# Designing an antibody Fv against a Roadblock/LAMTOR2 domain protein

The target is a bacterial Roadblock/LAMTOR2 domain-containing protein: MVTRESELLRILGALAQEFPQLEWVALVDDDGLMIACHPASPPVSQDRIAGMTAAQVLTSRRLAEEMEAGKLRYVTVMGSAAQILIVALDRRHFLTLGMAPQVQSQGAFGPLSRWVPELLRTLRMRFSAT

The starting Fv, with heavy (H:) and light (L:) chains each numbered sequentially: VH: QVQLQESGPGLVKPSETLSLTCTVSGFSPSDSVVHWVRQAPGKGLEWLGVIIIGGLINYNTPFTSRLTISVDTSKNQFSLKLSSVTAADTAVYYCARTYERPIAHWGQGTLVTVSS VL: EIVLTQSPDFQSVTPKEKVTITCRASQSARKWVHWYQQKPDQSPKLLIKHGTTLVSGIPSRFSGSGSGTDFTLTINSLEAEDAATYYCQQNFGSIVTFGQGTKLEIK

Predicted structure:
Amino acid sequence: MVTRESELLRILGALAQEFPQLEWVALVDDDGLMIACHPASPPVSQDRIAGMTAAQVLTSRRLAEEMEAGKLRYVTVMGSAAQILIVALDRRHFLTLGMAPQVQSQGAFGPLSRWVPELLRTLRMRFSAT
Amino acid sequence: QVQLQESGPGLVKPSETLSLTCTVSGFSPSDSVVHWVRQAPGKGLEWLGVIIIGGLINYNTPFTSRLTISVDTSKNQFSLKLSSVTAADTAVYYCARTYERPIAHWGQGTLVTVSS
Amino acid sequence: EIVLTQSPDFQSVTPKEKVTITCRASQSARKWVHWYQQKPDQSPKLLIKHGTTLVSGIPSRFSGSGSGTDFTLTINSLEAEDAATYYCQQNFGSIVTFGQGTKLEIK
Repeated sequence: MVTRESELLRILGALAQEFPQLEWVALVDDDGLMIACHPASPPVSQDRIAGMTAAQVLTSRRLAEEMEAGKLRYVTVMGSAAQILIVALDRRHFLTLGMAPQVQSQGAFGPLSRWVPELLRTLRMRFSAT
Repeated sequence: QVQLQESGPGLVKPSETLSLTCTVSGFSPSDSVVHWVRQAPGKGLEWLGVIIIGGLINYNTPFTSRLTISVDTSKNQFSLKLSSVTAADTAVYYCARTYERPIAHWGQGTLVTVSS
Repeated sequence: EIVLTQSPDFQSVTPKEKVTITCRASQSARKWVHWYQQKPDQSPKLLIKHGTTLVSGIPSRFSGSGSGTDFTLTINSLEAEDAATYYCQQNFGSIVTFGQGTKLEIK
């Protein structure tokens, strides 16, 4: 049986397969809840990914507003052991990607361009089913 | 139904900035992946860049210093600016949308001629 | 950057003949190569996606094969309306590229 969750997981798996340097990828909501995560057991716990992603987006939106930078597009966090790219898909949904610091995150743009529109359609399908 | 429509000046002087607008309908700009592609007269297709949902932008390597792609979601418009143009930038310019996975929906194209 | 090289650049063909156009990628594009038809003064039209999948509404005389580095577009029984320029395109890499094009003319 095809569910929204199984379809979201399939899409995240495709992103990871097409960009193997991606260590993990997750879809998170603005309440800090994990919607889908690939792999199922990422190197940093799902709860930590979800909570910290949501907190980072909310803080970054406030910063962009206060500094008159306009609407938040994305957040990049470069650490000595990892880098994280967080993309605000809409007001309530965030895609967060983890990879090694030396990885050129531009390598994710091919897979993102192919799959993110379907990811959004899948997130919204049950709301729009009439 | 999905539509993309390019517009802009037909003629631009050398060294100036070429500015184009792509007005879209039938899909939300904030949910989309939109590319710019050009074609010099009698030549092949040349990819310029892409804007991915929310503002991830990638440019083809030769254009990274001259090209700016943007979106105004409130106006359903994508924009392209190409600075310091020469006659080599004379082309038909297309905006095009990724659908399902390939680039599938194309505007009709607009010819821009760079001439003094 | 993945460079796509098409062959031939130009071909003059008789109606009802089989036409084969090849596209070679400089490195693997996996299945992410697509074929477009462009008639004079028109926008490109998607024919084949993902190397092999015929797009809805495209005549069944068109087919695609290949994956990785070698891709082929085939027109099994050419019709006069198929006179056009054909492009392969890859979107596996973050830089999208097109082949240089193959122009088909009717004898």

All structures and binding effects here are predicted by computation, not measured in a laboratory.

## The CDR-H2 loop

Problem: Is the H:I53F mutant a weaker or stronger partner for the target?

Solution: Far weaker, the prediction says. H:Ile53 rests against a hydrophobic patch formed by target Leu89, Val116 and Leu120. With phenylalanine, the antibody cannot be placed reliably on the target. The rigid ring is probably too bulky for the site.

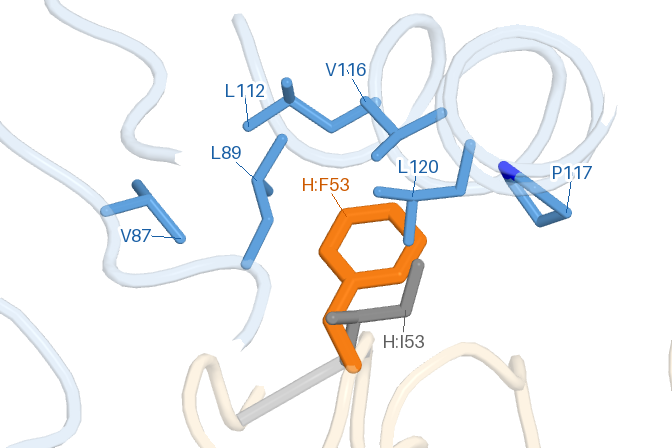
H:I53F near target Leu89, Val116 and Leu120, with the old side chain in gray, the new one in orange and target residues in blue. Here and below, any dashes link polar atoms that lie close in one sampled model; the text goes by what most predictions agree on, which may be fewer bonds.

Problem: If H:I53Y were made, would you call the result a stronger or weaker binder?

Solution: Much weaker than the starting design, as modelled. Isoleucine's fit against the same patch gives way to an uncertain binding position. Both aromatic rings fare badly, which suggests that the trouble is size and shape more than tyrosine's hydroxyl.

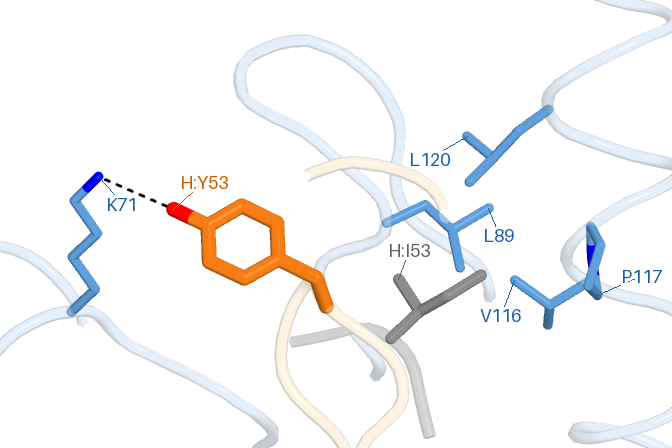
H:I53Y with target Lys71, Leu89, Val116 and Leu120.

Problem: If H:I52W went into the binder, would the complex be more or less stable?

Solution: Far less stable, by computation. H:Ile52 lies against Phe109 and Ser113 on a target helix, while the mutant yields no dependable model of the complex. There may be no room for an indole so close to the helix.

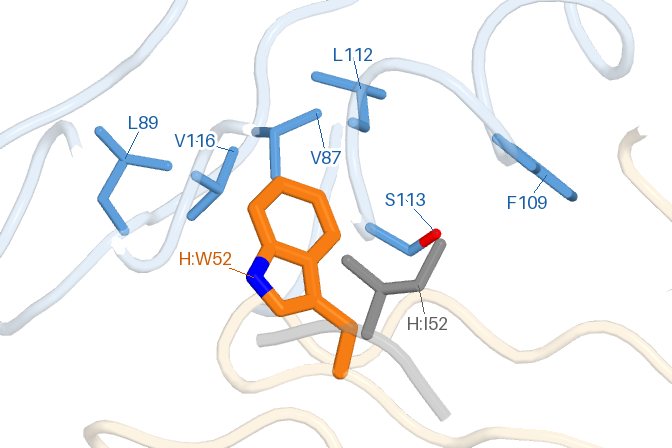
H:I52W with target Phe109, Leu112, Ser113 and Val116.

Problem: What is your best estimate of whether H:G54A strengthens, weakens or preserves binding?

Solution: It strengthens binding, by this prediction. H:Gly54 only grazes Arg73 in a target loop, whereas the backbone of H:Ala54 hydrogen-bonds to it. Alanine is less flexible than glycine and may steady CDR-H2 in a suitable shape. This mutant becomes the best design so far.

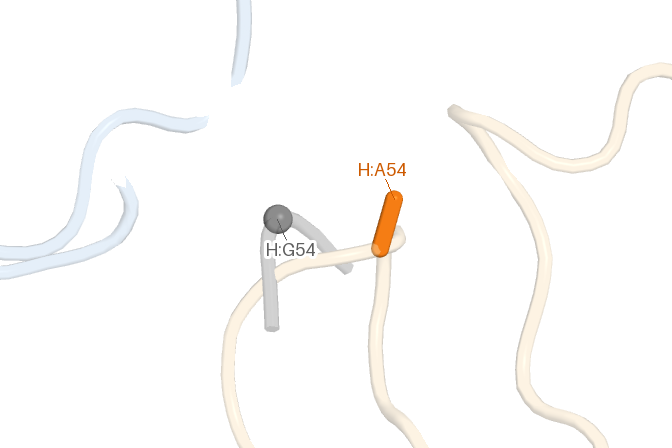
H:G54A, with no target residue near enough to be drawn.

## CDR-L3, CDR-H2 and CDR-L1

Problem: Does L:F92W make the antibody a weaker or stronger partner?

Solution: Weaker than the best design so far, it appears from the model. In CDR-L3, L:Phe92 touches target Glu18, and its backbone hydrogen-bonds to target Arg114. Tryptophan keeps these contacts and adds packing against Arg114. However, hydrogen bonds to the target backbone disappear, from L:Arg30 to Gln17 and from L:Ser94 to Gly107. In this setting, the larger ring may cost its neighbors more than it gains.

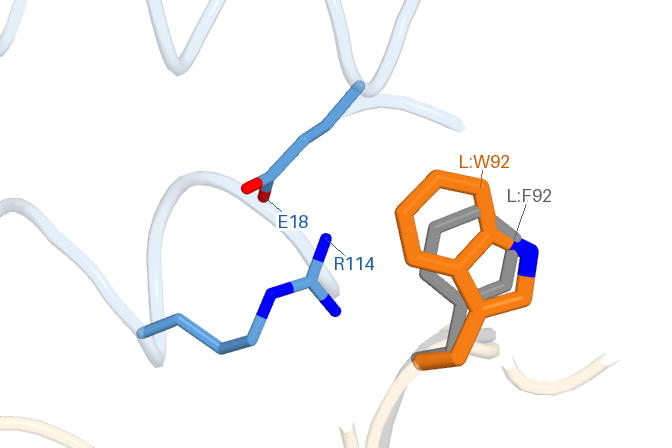
L:F92W with target Glu18 and Arg114.

Problem: With H:L56T made, would you call the result a stronger or weaker binder?

Solution: A far weaker one is predicted. H:Leu56 nestles against target Tyr74, Val87 and Phe109, and with threonine no convincing bound arrangement emerges. The shorter, more polar side chain probably cannot cover this hydrophobic surface.

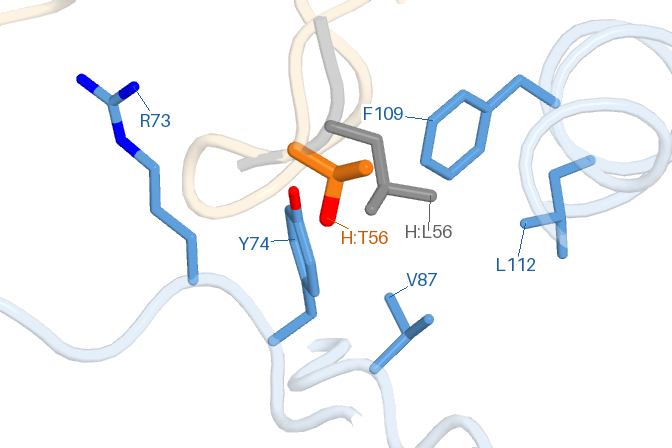
H:L56T with target Tyr74, Val87 and Phe109.

Problem: Would the complex be more or less stable with H:I52T in the binder?

Solution: Much less stable, according to the calculation. Isoleucine's contacts with target Phe109 and Ser113 have no trustworthy counterpart, since the mutant's placement is unclear. Threonine keeps the beta branch but is smaller and polar. Taken with the tryptophan result, this suggests a need for a medium-sized hydrophobic residue.

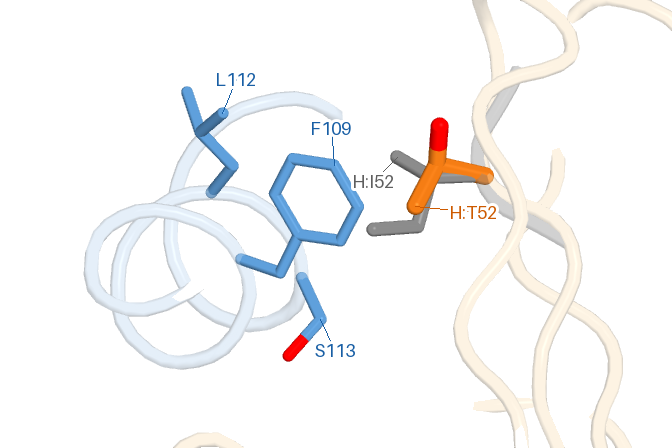
H:I52T laid onto the earlier design's pose, with target Phe109, Leu112 and Ser113.

Problem: Could you estimate whether H:G55N and L:W32Y together strengthen, weaken or preserve binding?

Solution: They strengthen it, by the computed estimate. H:Gly55 hardly reaches target Arg73 and Tyr74, but asparagine leans on Arg73 and hydrogen-bonds to the target backbone at Arg73 and Ala88. In CDR-L1, L:Trp32 contacts target Glu18, Arg114 and Trp115. Tyrosine gives up Trp115 and adds a hydrogen bond to Glu18, whose carboxylate suits a hydroxyl donor.

The new polar contacts plausibly outweigh the losses, which include the bond from H:Ala54 to target Arg73, though neither substitution can be credited alone. Both are carried forward with H:G54A.

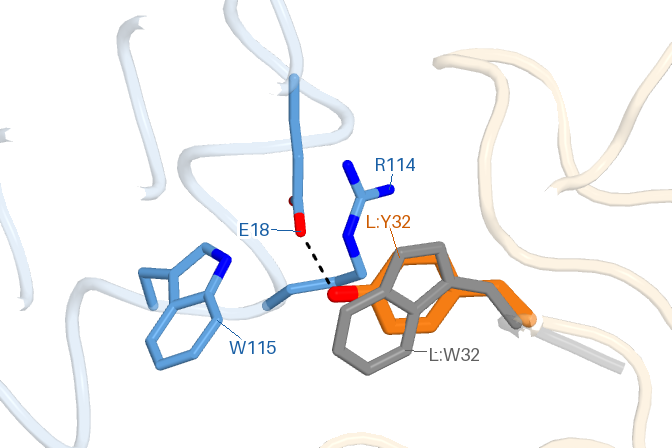
L:W32Y with target Glu18, Arg114 and Trp115.

## Along the target's helices

Problem: Is the L:G93S mutant a weaker or stronger partner for the target?

Solution: Apparently neither, as modelled. Glycine and serine alike only brush target Gly110 and Arg114, so the added hydroxyl seems to find no partner. Glycine stays.

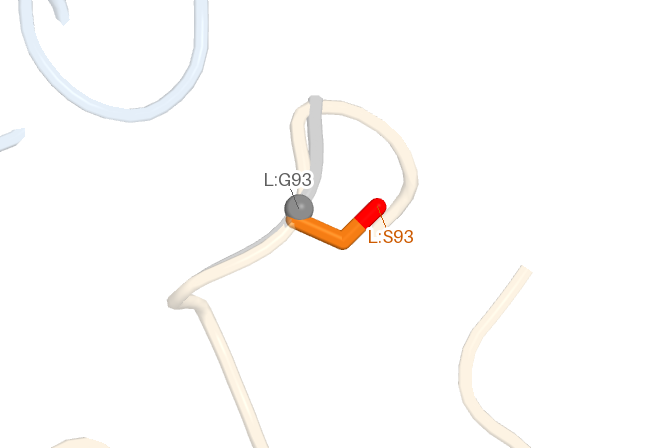
L:G93S, with no target residue close enough to be shown.

Problem: If H:D31E were made, would you expect a stronger or weaker binder?

Solution: Neither; predicted binding is comparable to before. In CDR-H1, H:Asp31 forms a salt bridge with target Arg124. The longer glutamate keeps the bridge and also lies along the arginine, so charge seems to matter more than reach. The substitution is not kept.

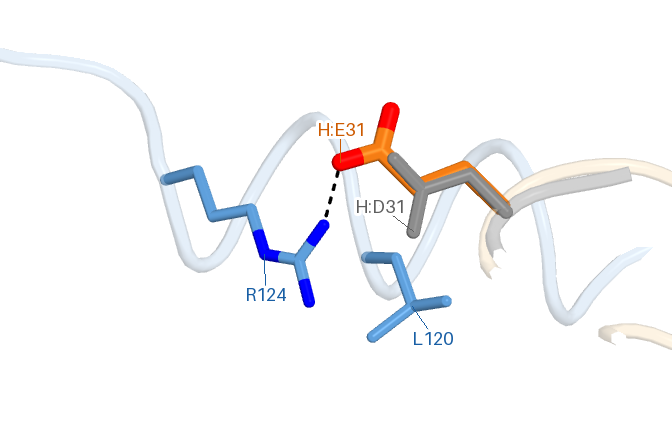
H:D31E with target Leu120 and Arg124.

Problem: If H:N58L and L:G93S both went in, would the complex be more or less stable?

Solution: About equally stable, in the prediction. H:Asn58 touches target Phe109, and leucine extends that contact to target Gln106. L:Ser93 again only skims the target, while L:Ser94 gains a hydrogen bond to the backbone of target Phe109. These added contacts bring no evident benefit, and neither substitution is retained.

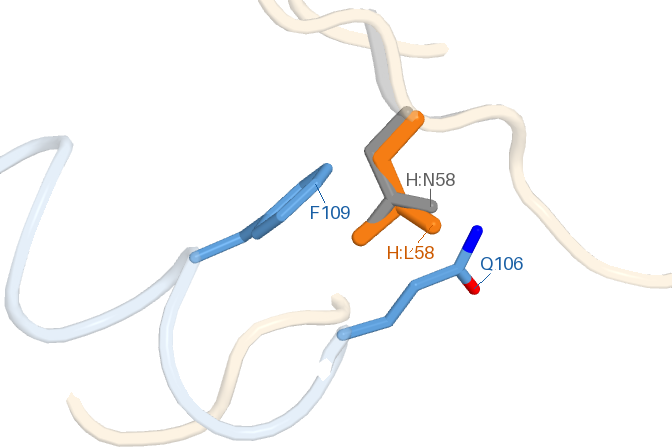
H:N58L with target Gln106 and Phe109.

Problem: By your best estimate, does pairing H:D31E with L:F92W strengthen, weaken or preserve binding?

Solution: It is expected to preserve it. H:Glu31 keeps the salt bridge to target Arg124 and adds packing there. L:Trp92 keeps its backbone hydrogen bond to target Arg114 and adds packing against that residue and target Glu18.

This time no neighboring hydrogen bonds are lost. The surroundings, which now include L:Tyr32, may accommodate tryptophan better, but compensation by H:D31E cannot be excluded. The best design so far is unchanged.

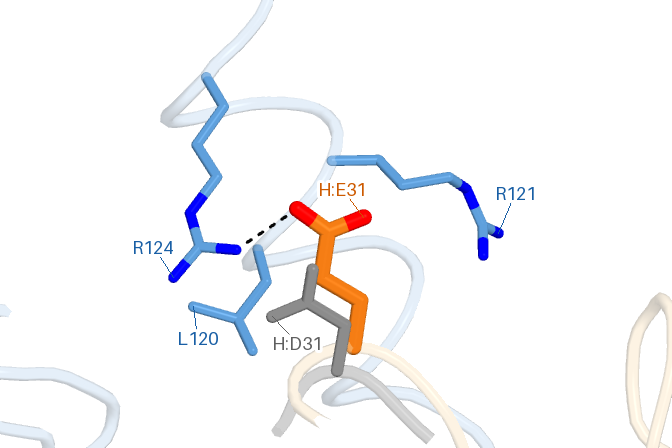
H:D31E with target Leu120, Arg121 and Arg124.

## CDR-H3 and CDR-H2

Problem: Is the H:R101Q mutant a weaker or stronger partner?

Solution: Stronger, it appears from the prediction. In CDR-H3, H:Arg101 forms a salt bridge with target Glu118 and lies against target Arg114 and Trp115. Glutamine loses the bridge and the Trp115 contact, but stays against Arg114 and hydrogen-bonds to its backbone. The bond from H:Ala54 to target Arg73 also returns. A neutral amide may sit more comfortably beside Arg114 than another positive charge does. H:R101Q joins the best design so far.

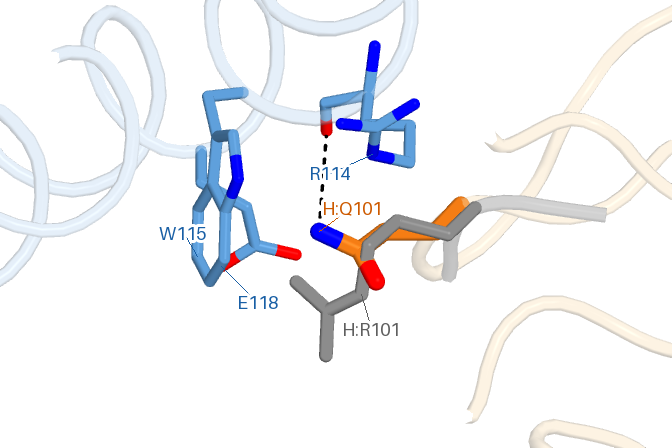
H:R101Q with target Arg114, Trp115 and Glu118.

Problem: If H:I52L and H:L56S were made together, would you call the result a stronger or weaker binder?

Solution: Far weaker, as computed. H:Leu52 keeps isoleucine's contact with target Ser113 but loses Phe109. H:Ser56 merely grazes target Arg73, Tyr74 and Val87, where leucine covers Tyr74, Val87 and Phe109. Nearby, H:Val33 leaves target Ser113, and the hydrogen bonds to target Arg73 are partly lost and partly rearranged.

New contacts from H:Ile53 to target Leu120 and from H:Gln101 to target Trp115 do not compensate. Uncovering the surface around Phe109 is the likely cause, though each substitution's share is unknown. Neither is kept.

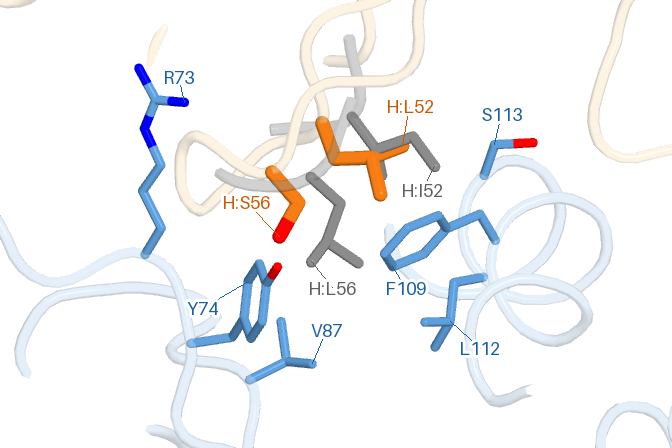
H:I52L and H:L56S with target Tyr74, Val87, Phe109 and Ser113.

## The whole interface

The overall best design carries H:G54A, H:G55N, H:R101Q and L:W32Y. It is predicted to bind far better than the starting design, and its interface is modelled with confidence.

Its sequence is: VH: QVQLQESGPGLVKPSETLSLTCTVSGFSPSDSVVHWVRQAPGKGLEWLGVIIIANLINYNTPFTSRLTISVDTSKNQFSLKLSSVTAADTAVYYCARTYEQPIAHWGQGTLVTVSS VL: EIVLTQSPDFQSVTPKEKVTITCRASQSARKYVHWYQQKPDQSPKLLIKHGTTLVSGIPSRFSGSGSGTDFTLTINSLEAEDAATYYCQQNFGSIVTFGQGTKLEIK

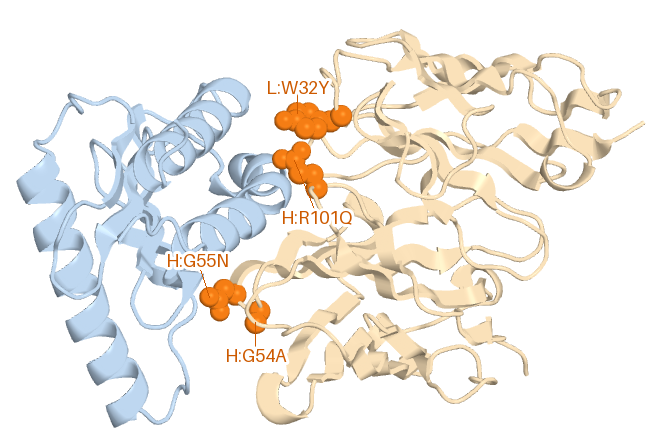
The whole final complex, with the target in pale blue, the binder in pale orange and the side chains that differ from the start as orange spheres.

The predictions favor a core of medium-sized aliphatic side chains in CDR-H2: H:Ile52 on target Phe109 and Ser113, H:Ile53 on target Leu89 and Val116, and H:Leu56 on target Tyr74, Val87 and Phe109.

Around that core, they favor uncharged residues that make hydrogen bonds. H:Ala54 reaches target Arg73 through its own backbone, and H:Gln101 bonds to the backbone of target Arg114. H:Asn55 and L:Tyr32, tested only as a pair, offer an amide to the target backbone at Arg73 and Ala88 and a hydroxyl to target Glu18. Either acidic residue serves at H:31, opposite target Arg124, while leucine at H:58 and serine at L:93 are tolerated without gain.

The predictions argue against aromatic rings at H:52 or H:53 and small polar residues at H:52 or H:56. They also favor keeping L:Phe92, where tryptophan adds contact yet is neutral at best.